Engineer: The target is an HTH marR-type domain-containing protein from Nitrobacteraceae.

Target sequence: MKTDFTASETSRLDAIFKALSKYQAEISLPQALALIAIARTPGLSVNELAERLDQPQQTVSRHVAVLLGRYQISETVVPRAFIRQEVNVKDPRSRALFLSPEGQSLLKALVADSRTT

Starting minibinder: HNRMTKEEYVEDLREYYRKYKHYRARAERAEGGSLKFARNNAKFYMEMVEDAIYNFYKNHGPDGEIIELILEALQ

Analyst: All structures and outcomes here are model predictions, untested by experiment.

Engineer: In the binder's second helix, Y45 rests against target Y71. What does Y to G at position 45 do?

Analyst: The variant is predicted to bind worse, and the model cannot place it reliably. Glycine probably gives up the aromatic contact and loosens the helix.

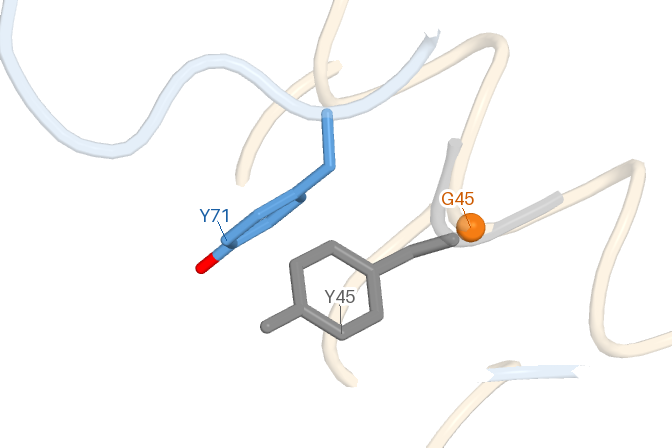
Y to G at position 45 beside target Y71, with the old side chain gray, the new residue orange and the target blue. Throughout, dashed lines are the polar contacts of just the one model drawn; the description keeps to bonds found in a majority of the models.

Engineer: Further along that helix, Y54 grazes target R93. What about Y to A at position 54?

Analyst: That is a predicted loss, with no dependable bound structure. So faint a contact doesn't explain the result.

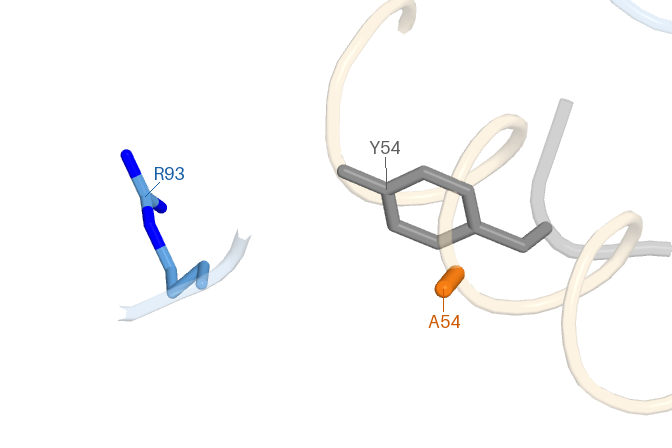
Y to A at position 54, with target R93.

Engineer: Also in the second helix, K36 brushes target Q72, and F37 lies against Q72, S74 and E75. Suppose we combine K to R at position 36 with F to N at position 37?

Analyst: The pair is predicted to be damaging and leaves the binder's placement uncertain. Losing the broad phenyl ring is a plausible cause, but neither swap appears alone.

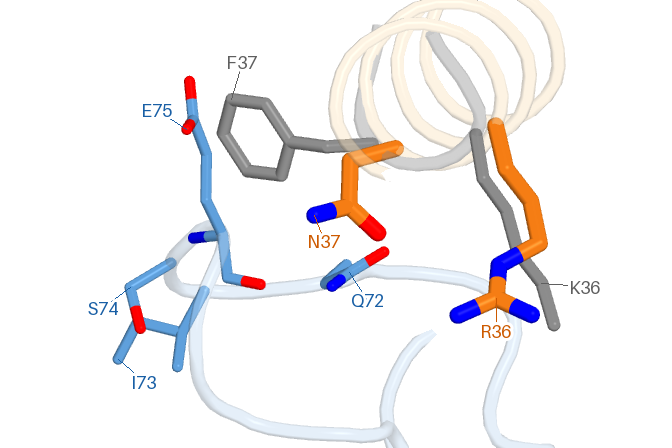
K to R at position 36 and F to N at position 37, overlaid on the parent's pose near target Q72, S74 and E75.

Engineer: In the first helix, Y16 leans on target R62. How does Y to D at position 16 fare?

Analyst: It is predicted to bind better and becomes the parent sequence. D16 forms a salt bridge with R62, although binder Y9 loses contact with target Q58. A complementary charge seems to suit this arginine better than a ring.

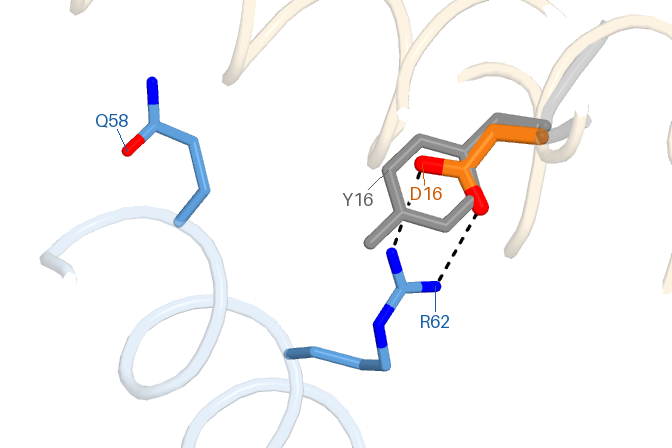
Y to D at position 16, with target Q58 and R62.

Engineer: First-helix R26 has a salt bridge to target E75, and second-helix N55 hydrogen-bonds to target Q57. What of R to K at position 26 with N to Y at position 55?

Analyst: Together they give a predicted gain, and both carry forward. K26 has no lasting target contact, while Y55 lies against target Q57 and Q58 and hydrogen-bonds to N47. Binder Y9 regains Q58, and binder N40 bonds to the backbone of target R70. The tyrosine's larger surface may outweigh the lost bridge, though its effect isn't isolated.

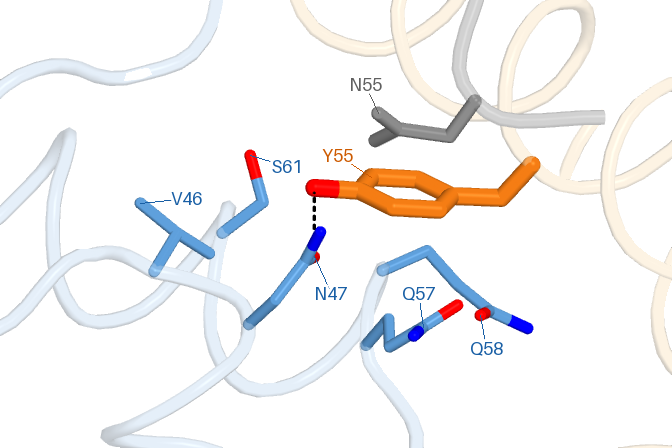
N to Y at position 55, with target N47, Q57 and Q58.

Engineer: D12, in the first helix, just reaches target Q58. What happens with D to F at position 12?

Analyst: Predicted binding is about the same, so the parent sequence stays. F12 settles against target Q58 and R62, perhaps trading a useful charge for comparable packing.

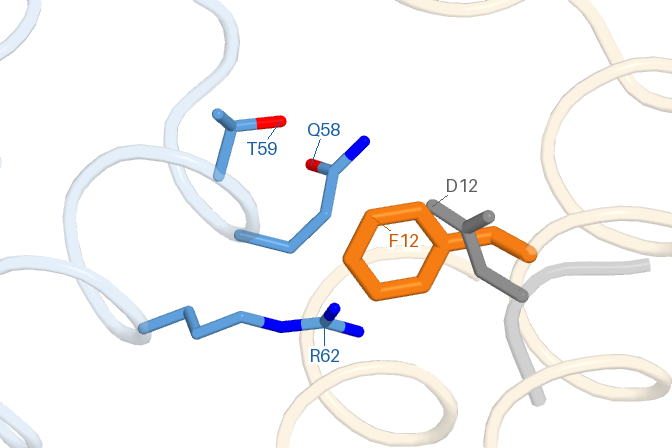
D to F at position 12, with target Q58 and R62.

Engineer: Binder Y45 still sits against target Y71. What about Y to L at position 45?

Analyst: The variant is far less likely to bind, by the model, and has no reliable placement. Leucine is hydrophobic and favors helices, so this and the glycine result suggest that tyrosine's ring or hydroxyl matters.

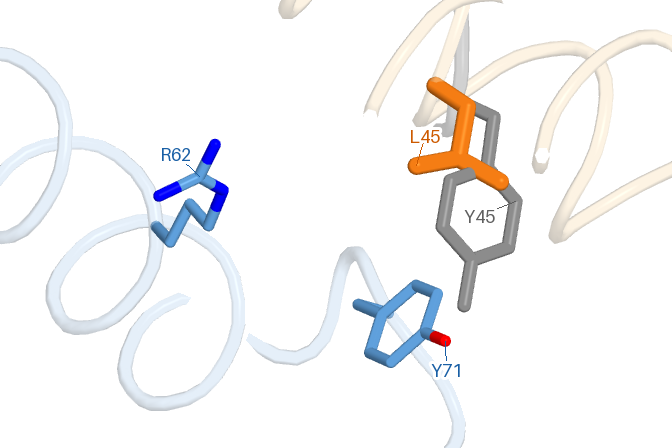
Y to L at position 45, with target R62 and Y71.

Engineer: Binder D16 and second-helix E47 form salt bridges with target R62 and R70, respectively. What follows from D to N at position 16 and E to K at position 47?

Analyst: A large predicted loss. N16 only skims R62, and K47 holds no steady contact. Binder N40 shifts its bond from target R70 to Q72, while binder N41 and Y54 lose their packing against target Y71 and R93. Removing acids opposite arginines probably hurts, though the swaps' shares are unknown.

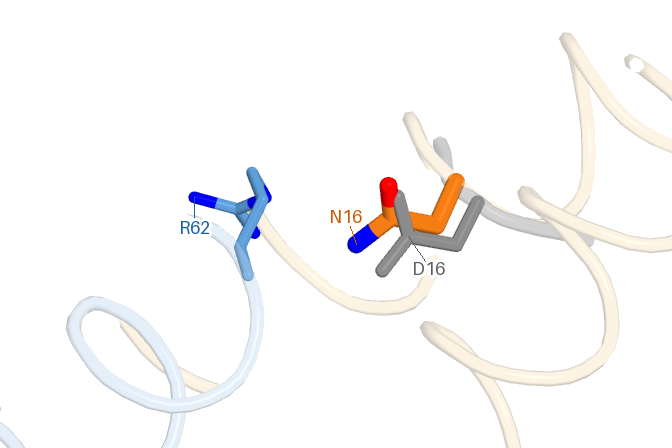
D to N at position 16, with target R62.

Engineer: Second-helix N41 nestles against target Y71 and Q72 and hydrogen-bonds to the Q72 backbone. And N to L at position 41?

Analyst: It is predicted to bind far worse. L41 meets target I73 instead, which binder F37 and F44 now touch too, and binder K43 reaches Y71. Binder S34 and N40 lose their hydrogen bonds to the target, and F44 leaves target A65. Leucine's side chain cannot bond to a backbone, so N41 probably keeps this target loop aligned.

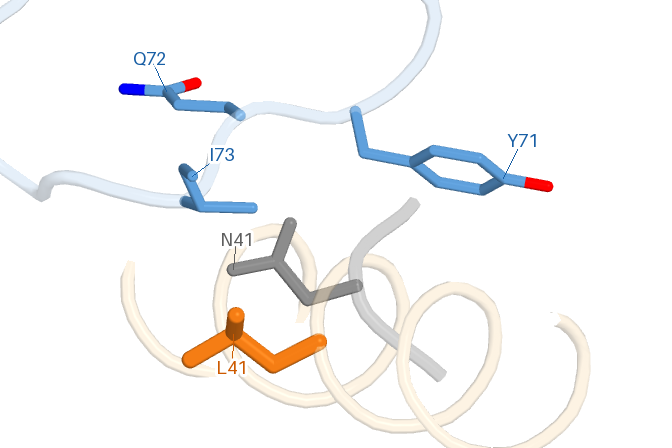
N to L at position 41, with target Y71, Q72 and I73.

Engineer: Its neighbor N40 hydrogen-bonds to the backbone of target R70. How about N to R at position 40?

Analyst: That is predicted to be advantageous and joins the parent sequence. R40 stretches along target R70, Q72 and P79 and hydrogen-bonds to Q72, though binder N59 loses its bond to target Q57. The longer side chain likely helps by covering more of the loop.

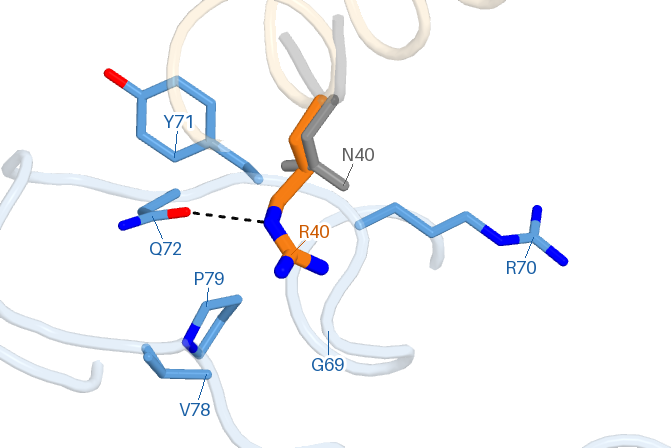
N to R at position 40, with target R70, Q72 and P79.

Engineer: Besides those R40 contacts, N2 in the binder's opening loop touches target Q55, and second-helix F44 covers target A65, V66, R70 and Y71. What about N to D at position 2, R to E at position 40 and F to L at position 44?

Analyst: The combination is predicted to be highly damaging, with no trustworthy complex. The charge reversal or the missing ring could be responsible, but the three swaps can't be separated.

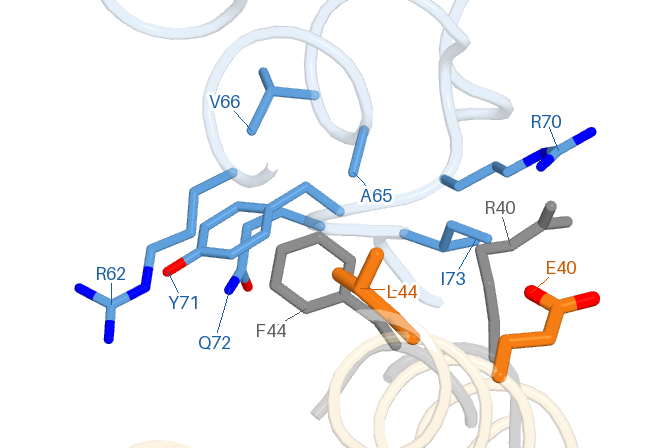
R to E at position 40 and F to L at position 44, with target A65, V66, R70, Y71 and Q72.

Engineer: Binder H1 has no stable contact, N2 touches target Q55, and D12 now forms a salt bridge with target R62. Suppose we take H to S at position 1, N to V at position 2 and D to E at position 12?

Analyst: This variant is more likely to bind, by the model, and becomes the parent sequence. S1 stays free, V2 spans target D54, Q55 and P56, and E12 keeps the bridge while hydrogen-bonding to target Q58. Valine's packing and glutamate's reach may both contribute.

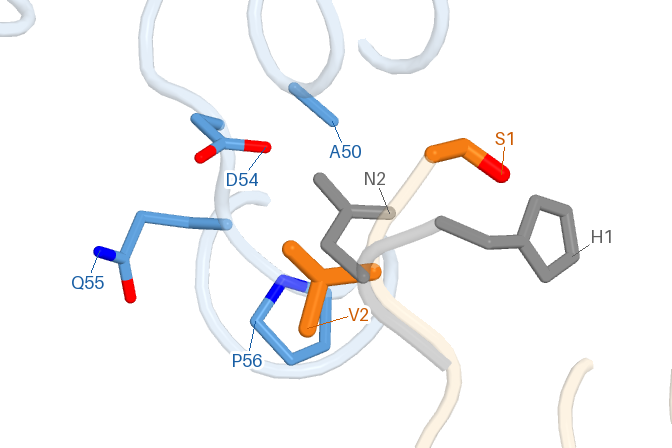
H to S at position 1 and N to V at position 2, with target D54, Q55 and P56.

Engineer: Second-helix A52 touches target Q58 and bonds to it through its own backbone. What does A to S at position 52 do?

Analyst: It is predicted to be tolerated, without a gain, so A52 stays. Serine hydrogen-bonds to Q58 but loses the packing, apparently an even exchange.

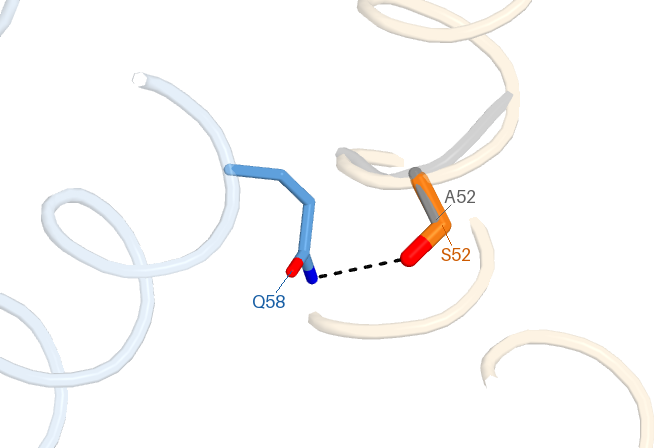
A to S at position 52, with target Q58.

Engineer: Binder V2 spans target D54 to P56. In the second helix, Y54 now lacks a steady partner and N59 grazes target Q57. What of V to K at position 2, Y to K at position 54 and N to V at position 59?

Analyst: Predicted binding hardly changes, and none is kept. K2 retains Q55 and P56, K54 and V59 make no lasting contact, and binder S1 picks up target A50 and E51. That may offset losing D54.

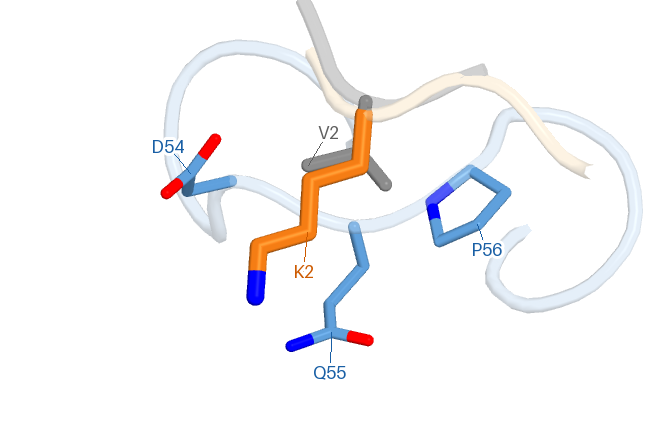
V to K at position 2, with target D54, Q55 and P56.

Engineer: M4, in the opening loop, rests on target P56 and Q58. And M to S at position 4?

Analyst: The model rates it about level, so M4 remains. S4 hydrogen-bonds to Q58, binder E12 packs against that glutamine, and binder N59 bonds to target Q57, possibly compensating for the lost methionine.

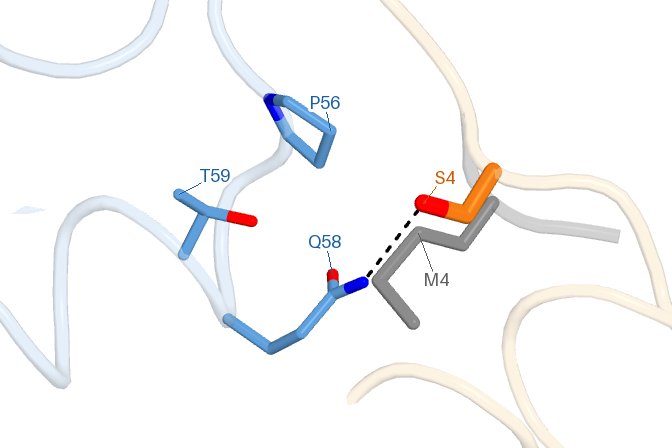
M to S at position 4, with target P56 and Q58.

Engineer: Second-helix D51 hydrogen-bonds to target S61. How does D to V at position 51 fare?

Analyst: It is predicted to be neutral and isn't carried forward. V51 leans on target Q58 instead, suggesting that the S61 bond is replaceable.

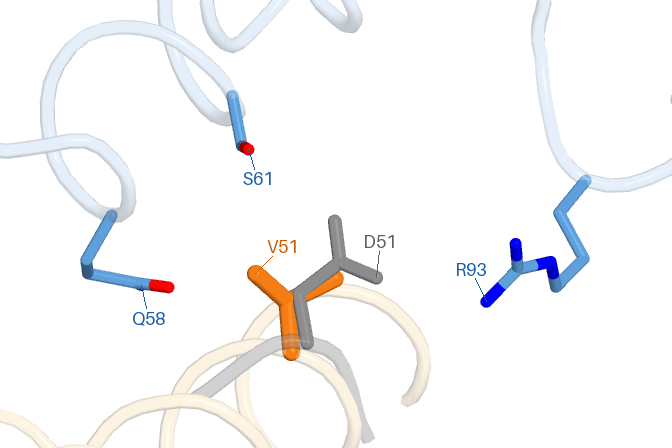
D to V at position 51, with target Q58 and S61.

Engineer: Binder F44 covers target A65, V66, R70 and Y71. What about F to I at position 44?

Analyst: That is a large predicted loss, and the model finds no convincing placement. Isoleucine is hydrophobic too, but its shorter, branched shape probably cannot span the patch as a flat ring does.

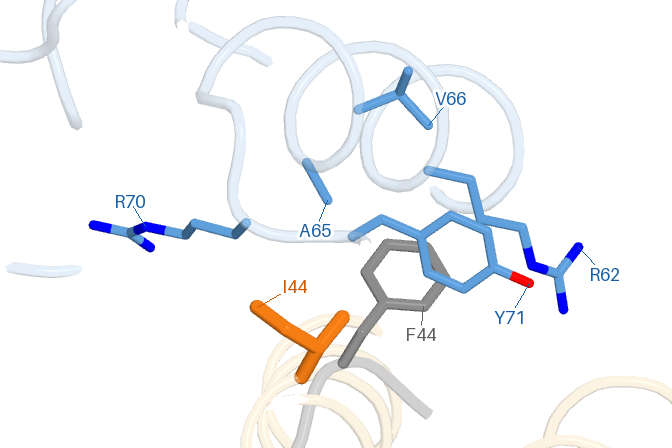
F to I at position 44, with target A65, V66, R70 and Y71.

Engineer: Which design comes out best?

Analyst: The parent sequence carrying S1, V2, E12, D16, K26, R40 and Y55. It is predicted to bind far better than the start, with a confidently modelled interface.

Its sequence: SVRMTKEEYVEELREDYRKYKHYRAKAERAEGGSLKFARRNAKFYMEMVEDAIYYFYKNHGPDGEIIELILEALQ

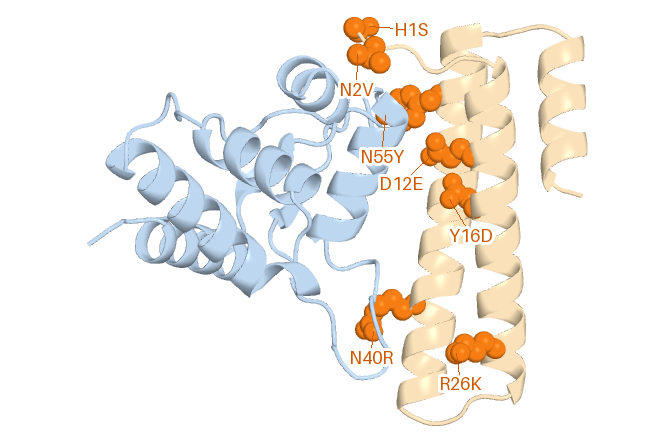
The final complex, with the target pale blue, the binder pale orange and side chains that differ from the start as orange spheres.

Engineer: So what does this target want from a binder?

Analyst: The predictions favor aromatic side chains at binder positions 44 and 45, around target Y71, and an asparagine at 41 to bond with the target's Q72 backbone. They favor arginine at 40 along the same loop, and an acid at 16 facing target R62. Binder V2, E12, F37 and Y55 also look useful, though that evidence comes from combined swaps.

Binder positions 4, 12, 51 and 52 each accept a different side chain with little predicted change. The model argues against replacing the rings at 44 and 45 with aliphatic side chains, putting leucine at 41, trimming Y54 to alanine, or removing the acids at 16 and 47 together.